Substitutions in a nanobody designed against a goby S100-Z-like protein

The target was the S100-Z-like protein from Gobiidae: MPKLAQGMATIKQVFDEYAKGDNQLSKAELSELLRKEFGMEPGQNAAADKMFNALDQDKSNSIDFKEFVTFVASLTLILNE

The starting nanobody, numbered sequentially along its chain, was: QVQLQESGGGLVQAGGSLRLSCAASEHLDDIFALGWFRQAPGKEREFVAAIYIIFGPTYYADSVKGRFTISRDNAKRTQYLQMSSLKPEDTAVYYCAAGTGLYGVRPEEKYDYWGQGTQVTVSS

A model of the two together, with the target as the first chain:
């Protein structure tokens, strides 16, 4: 499988694992994802809340896959500064 | 109110080493970056080093790369700056900082919590 297609599939798989089949991440589900997949320390609750609010651009109180991909792309920029 | 406190500063010979410590008075749950800045007499405060909390990458000013190492111990709420191969131009007041900005680690405006500073003097 081509590298880009595999990367896209991995992003989708991670999102689906935490969204639990409703195609939306709740604040709690995003917090768990950040801790397990992104290495965020336990007890960074206000940071996780700030991140959720920044990603929830349409104020739906949940994060869809488009918002999640945008977040992943934004992190790539900060990680390669 | 959260307070940051630096320690470990002092006078050292050129080529020497120092380790700065920065302790937080309580757990910070709203931060995305931990950083060190410095200000020499007559100069503006400048970025030295930082850790971003997502994946934990480290960042250094070009002038200190390979000589300084930033690290942290979350259990102790402490961050460290290990300084080696010190030069007279490293003489400055060193400030630890913690930032609540989601992105960006180098601009000082991304940092909201600041220590009082500790003097480092490198003699020739």
């Amino acid at each position: 499988m081509p590298k880009l297609a595999q990367g896209m599939a991995t992003i989708k798989q991670v999102f689906d694992e935490y969204a639990k089949g409703d195609n939306q991440l709740s604040k709690a589900e995003l917090s768990e994802l950040l801790r397990k997949e992104f290495g965020m320390e336990p007890g960074q609750n206000a940071a996780a809340d700030k991140m959720f609010n920044a990603l929830d651009q349409d104020k739906s109180n949940s994060i869809d896959f488009k918002e999640f991909v945008t977040f992943v792309a934004s992190l790539t920029l900060i990680l390669n500064e | 109110q959260v307070q940051l406190q630096e320690s470990g500063g002092g006078l050292v010979q050129a080529g020497g080493s120092l380790r700065l410590s920065c302790a937080a008075s309580e757990h910070l749950d709203d931060i995305f970056a931990l950083g060190w800045f410095r200000q020499a007499p007559g100069k503006e405060r400048e970025f030295v080093a930082a850790i971003y909390i997502i994946f934990g990458p480290t960042y250094y000013a070009d002038s200190v790369k390979g000589r300084f190492t930033i690290s942290r111990d979350n259990a102790k709420r402490t961050q460290y700056l290990q300084m080696s191969s010190l030069k007279p131009e490293d003489t400055a007041v060193y400030y630890c900082a913690a930032g609540t900005g989601l992105y960006g680690v180098r601009p000082e405006e991304k940092y909201d919590y600041w220590g009082q500073g500790t003097q480092v003097t490198v003699s020739s």

All structures and statements about binding come from computed predictions, not measurements.

The first variant, L28T, changed a CDR1 leucine whose backbone hydrogen-bonded to target Gln44. It was expected to hurt binding, and the starting design remained the incumbent. No reliable pose emerged. A backbone bond needs no particular side chain, so threonine's branching near the main chain may have disturbed the loop.

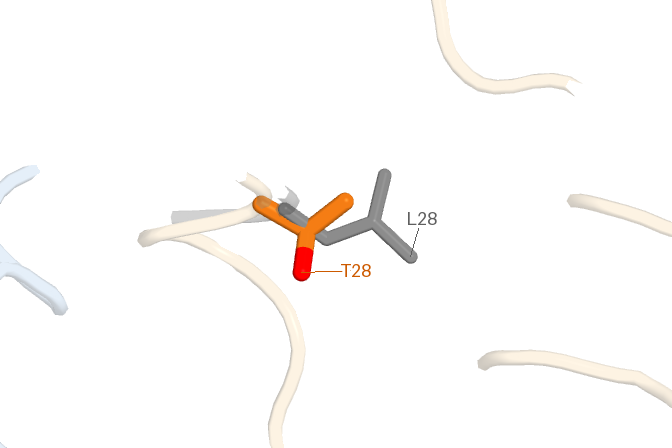
L28T overlaid on the earlier pose, with the old side chain gray, the new one orange, and no target residues (blue elsewhere) close enough to draw. The close-ups each come from a single predicted structure, whose polar contacts are dashed; the discussion ignores those that don't recur across predictions.

I54L/F55I/L102W altered three hydrophobic positions. In CDR2, Ile54 lay against target Phe38, Met51 and Leu75, while Phe55 touched target Phe38 and Leu79 and shared a backbone hydrogen bond with Phe38. In CDR3, Leu102 met target Met51. The combination was expected to hurt and was dropped. Its placement was uncertain, and no single substitution could be blamed.

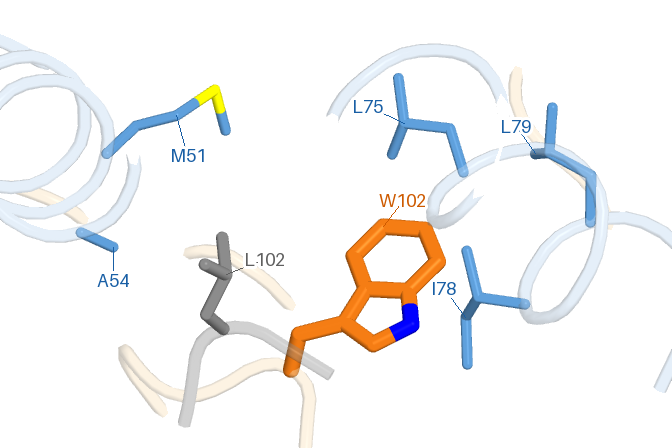
L102W overlaid on the earlier pose, near target Met51, Ala54, Leu75, Ile78 and Leu79.

H27Y/I54L/L102W paired two of those substitutions with a change at CDR1 His27, which rested on target Gly43 and hydrogen-bonded to its backbone. This set was expected to help and became the incumbent. Tyr27 hydrogen-bonded to target Glu41 and Gln44, Leu54 added target Met40 to its contacts, and Trp102 spread across target Met51, Ala54, Ser74 and Ile78. The binder's Ile31 and Ile53 also engaged target Gln44, and its framework Arg72 formed a salt bridge with target Glu41. Fuller hydrophobic coverage and new polar bonds probably both contributed, though their shares were unresolved.

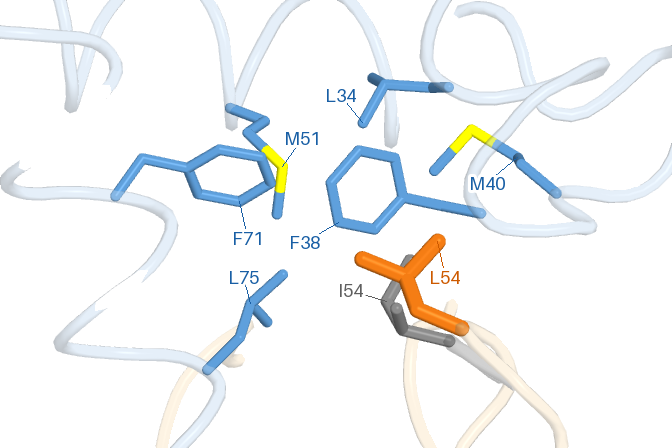
I54L among target Leu34, Phe38, Met40, Met51, Phe71 and Leu75.

Y103L replaced a CDR3 tyrosine that leaned on target Ile78. The substitution was expected to help and was kept. Leu103 touched the same residue, suggesting that a smaller nonpolar side chain sufficed, although the contacts did not explain the gain.

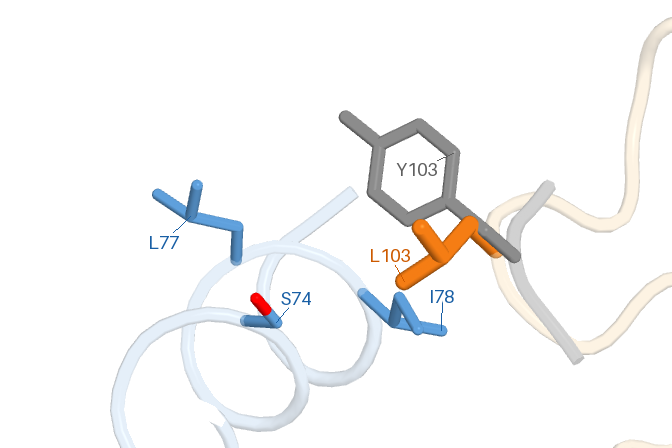
Y103L beside target Ser74, Leu77 and Ile78.

F55I was then tested alone, removing the CDR2 ring that lay against target Phe38 and Leu79. Expected to help, it was carried forward. Ile55 preserved both contacts and the backbone bond to target Phe38, perhaps fitting more comfortably than a ring. Its earlier showing in a triple substitution had thus been a poor guide to its effect here.

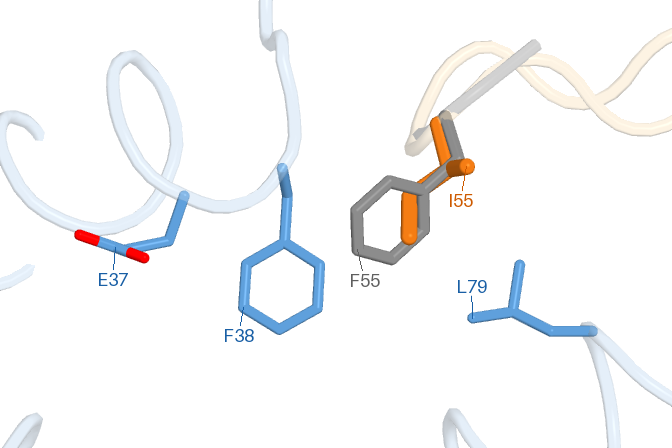
F55I with target Glu37, Phe38 and Leu79.

In Y52Q, glutamine replaced a CDR2 tyrosine spanning target Leu75, Ile78 and Leu79. This was expected to hurt greatly and was rejected. Of those three, Gln52 reached only Ile78. The binder's Ile55 lost its backbone bond to target Phe38, and its Trp102 lost target Phe71 and Ser74. New contacts from binder Phe32 to target Met40 and binder Gly104 to target Glu81 did not compensate. A polar amide probably covered this hydrophobic stretch of helix poorly.

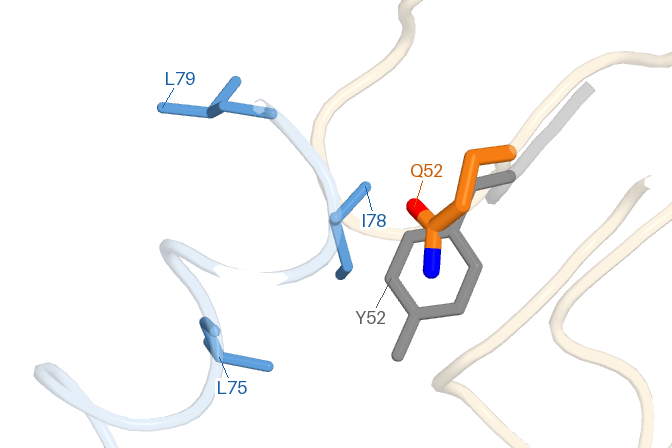
Y52Q facing target Leu75, Ile78 and Leu79.

D30L/I53Y/L103E involved all three loops. Asp30 grazed target Gln44, Ala46 and Ala47, Ile53 contacted target Gln44, and Leu103 touched target Ile78. Together the substitutions were expected to hurt severely, so the incumbent stood. The complex could not be modelled with confidence. A charge beside target Ile78 was one possible cause, but so were the lost aspartate and the added ring.

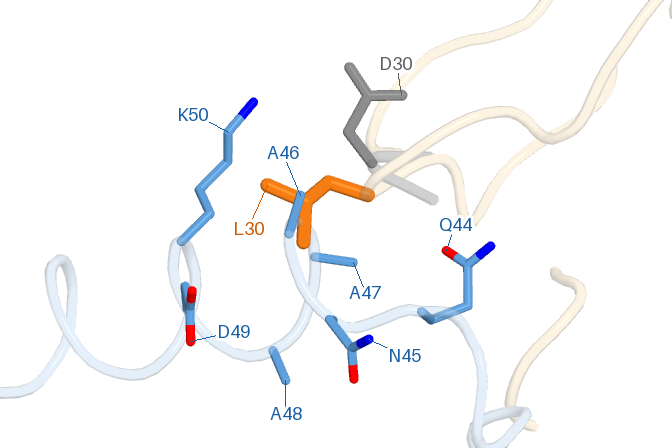
D30L overlaid on the earlier pose, near target residues Gln44 through Lys50.

I31S shortened a CDR1 residue whose backbone hydrogen-bonded to target Gln44. It was expected to hurt considerably and was discarded. No dependable pose was obtained. Serine could have made the same bond, so the isoleucine side chain may have served to hold the loop in shape.

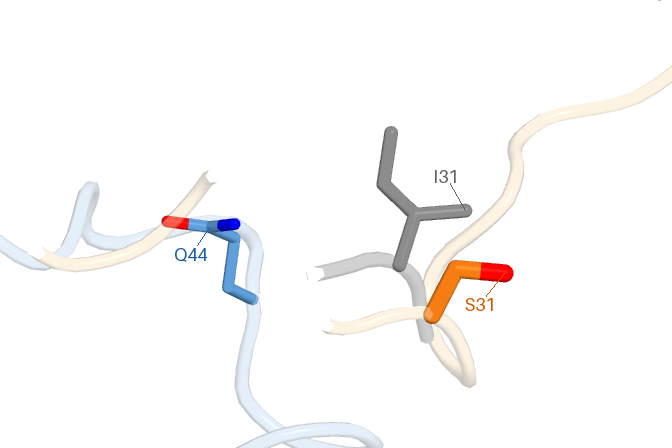
I31S next to target Gln44.

Y59D changed a CDR2 tyrosine that hydrogen-bonded to the backbone of target Ile78 and lay against target Glu81. The variant, expected to hurt badly, was set aside. Its binding mode was unresolved, but aspartate was probably too short for that bond and would have brought a negative charge toward the target's acidic end.

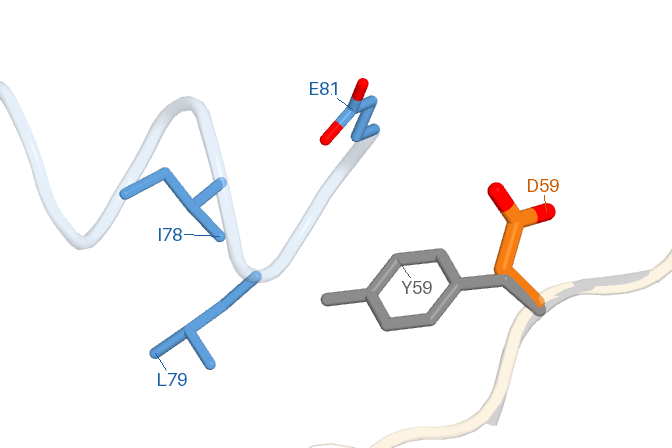
Y59D overlaid on the earlier pose, with target Ile78, Leu79 and Glu81.

Y27D exchanged the CDR1 tyrosine that covered target Gly43 and hydrogen-bonded to target Glu41 and Gln44. This was expected to hurt greatly, and the tyrosine stayed. The model gave no trustworthy arrangement. Aspartate lacked the ring and the hydroxyl donor, and may have been repelled by target Glu41.

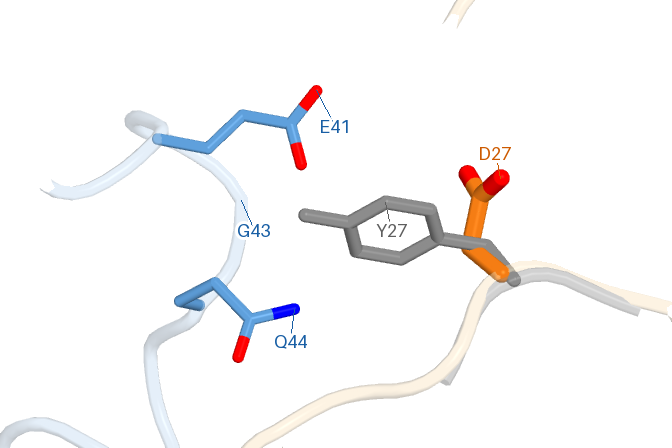
Y27D overlaid on the earlier pose, with target Glu41, Gly43 and Gln44.

L28M/G101S combined changes at CDR1 Leu28, bonded through its backbone to target Gln44, and CDR3 Gly101, which only brushed target Lys50. The pair was expected to help and became the incumbent. Met28 and Ser101 made the same contacts as their predecessors, while binder Leu103 came away from target Ile78. The contacts did not account for the benefit, and neither substitution could be credited alone.

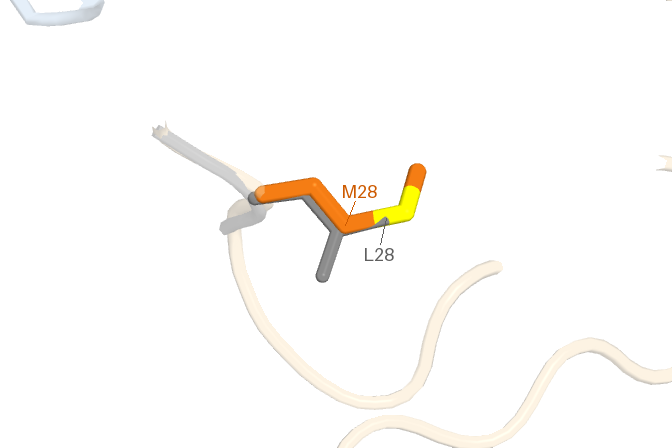
L28M, with no target residue close enough to draw.

F32D put a carboxylate in place of the CDR1 ring that sat on target Ala47 and Met51. It was expected to hurt severely and was not retained. No credible pose was found, plausibly because burying a charge against these nonpolar side chains was costly.

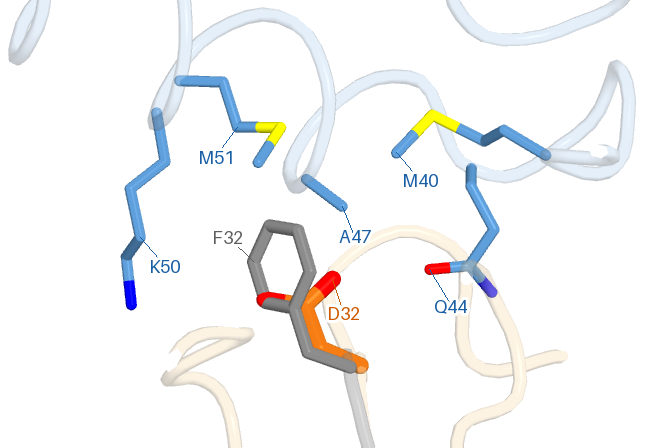
F32D overlaid on the earlier pose, near target Met40, Gln44, Ala47, Lys50 and Met51.

Y27L/Y59R/S101D replaced Tyr27, bonded to target Glu41 and Gln44; Tyr59, which engaged target Ile78 and Glu81; and Ser101, in light contact with target Lys50. The set was expected to hurt substantially and was abandoned. Leu27 merely skimmed target Gly43, and Asp101 held no stable contact. Arg59 hydrogen-bonded to the backbones of target Ile78, Leu79 and Glu81, but binder Tyr52 lost target Leu75 and Leu79, and binder Leu54 lost target Met51. The extra bonds at the edge apparently could not offset the losses elsewhere.

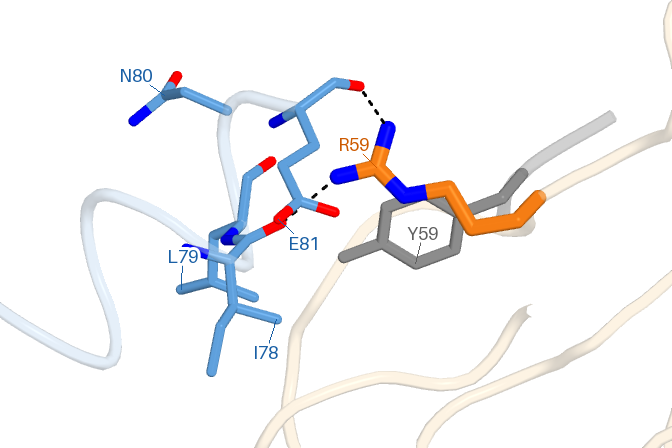
Y59R alongside target Ile78, Leu79, Asn80 and Glu81.

Y59Q placed a neutral amide where Tyr59 had bonded to the backbone of target Ile78 and rested on target Glu81. Expected to hurt greatly, it left the incumbent in place. Gln59 only grazed target Leu79 and Glu81. Binder Tyr52 lost target Leu75, and binder Leu54 lost target Phe38 and Met51. As packing had also loosened in the arginine variant, Tyr59 probably helped seat CDR2 as a whole.

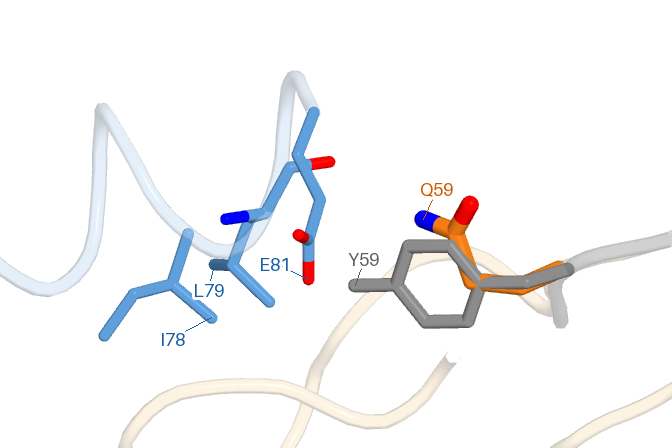
Y59Q near target Ile78, Leu79 and Glu81.

F32H offered a different ring at the CDR1 contact with target Ala47 and Met51. It was expected to hurt badly and was rejected. The pose was indeterminate. Taken with the aspartate result, this suggested that the site needed a hydrophobic side chain and that a smaller, polar ring was not enough.

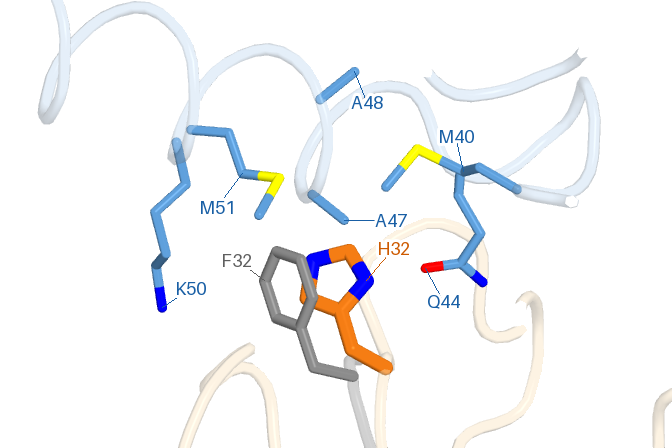
F32H overlaid on the earlier pose, near target Met40, Ala47, Lys50 and Met51.

I55Y enlarged the CDR2 residue that touched target Phe38 and Leu79. The change was expected to hurt, and Ile55 was retained. Tyr55 kept the backbone bond and packing with target Phe38 and gained contact and a hydrogen bond with target Glu37, but left target Leu79. Since phenylalanine had also trailed isoleucine, a compact aliphatic group seemed to fit best.

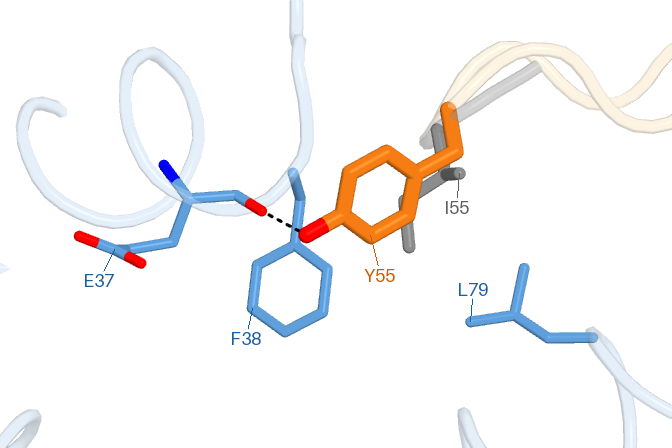
I55Y with target Glu37, Phe38 and Leu79.

Y27L/T100Y changed Tyr27, the partner of target Glu41, Gly43 and Gln44, and CDR3 Thr100, whose backbone hydrogen-bonded to target Lys50. The two were expected to hurt severely and were dropped. No convincing pose resulted. Leucine could not supply tyrosine's hydrogen bonds, though crowding at binder position 100 may also have mattered.

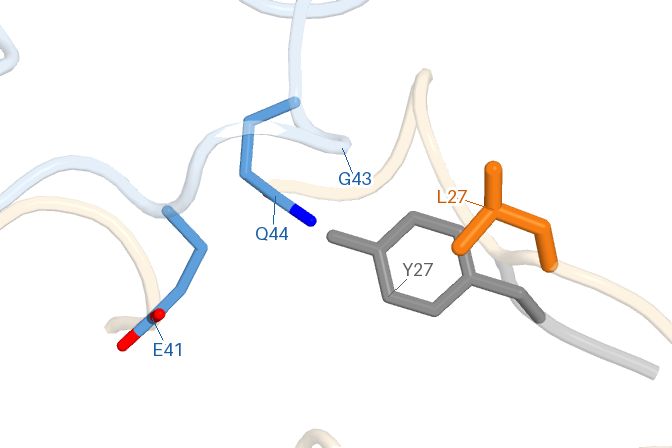
Y27L near target Glu41, Gly43 and Gln44.

I53L altered a CDR2 residue that by then lay only loosely against target Phe38 and Gly39. It was expected to help and was adopted. Leu53 made the same faint contacts, leaving the gain unexplained.

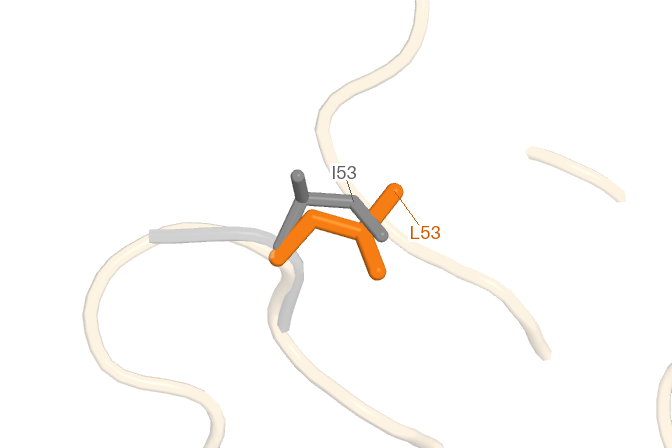
I53L, with no target residue near enough to draw.

That variant was the best overall. It carried H27Y/L28M/I53L/I54L/F55I/G101S/L102W/Y103L, had a confidently modelled interface, and was predicted to bind far better than the starting design.

Its sequence was: QVQLQESGGGLVQAGGSLRLSCAASEYMDDIFALGWFRQAPGKEREFVAAIYLLIGPTYYADSVKGRFTISRDNAKRTQYLQMSSLKPEDTAVYYCAAGTSWLGVRPEEKYDYWGQGTQVTVSS

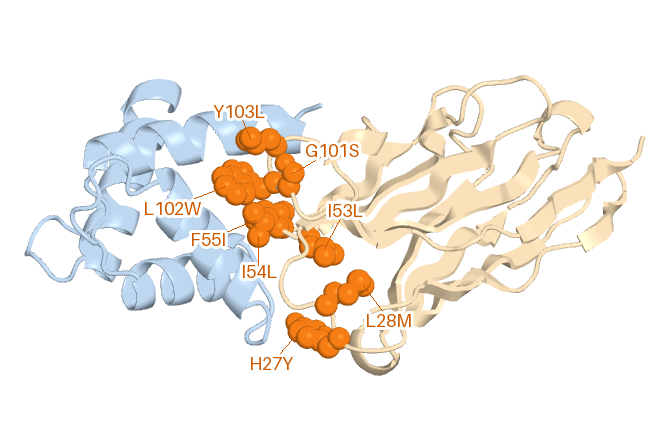
The final complex, with the target pale blue, the binder pale orange and side chains differing from the start as orange spheres.

Overall, the predictions favored nonpolar coverage of target Phe38, Met40, Ala47, Met51, Leu75, Ile78 and Leu79. On the binder, this meant large rings at Phe32 and Tyr52 and a compact aliphatic residue at Ile55, together with Leu54 and Trp102, which were never tested singly. Polar bonds bordered this patch. Binder Tyr27 and Arg72 engaged target Glu41, binder Tyr59 reached the backbone of target Ile78, and the binder's main chain bonded to target Phe38, Gln44, Ala46, Ala47 and Lys50. Leucine was preferred at the binder's peripheral positions 53 and 103.

The predictions disfavored polar replacements at binder positions 32 and 52, loss of either Tyr27 or Tyr59, and rings at 55. Threonine at 28 and serine at 31 were also disfavored, even though those positions bonded through the backbone. Variants that gained a hydrogen bond while giving up hydrophobic packing were consistently expected to hurt.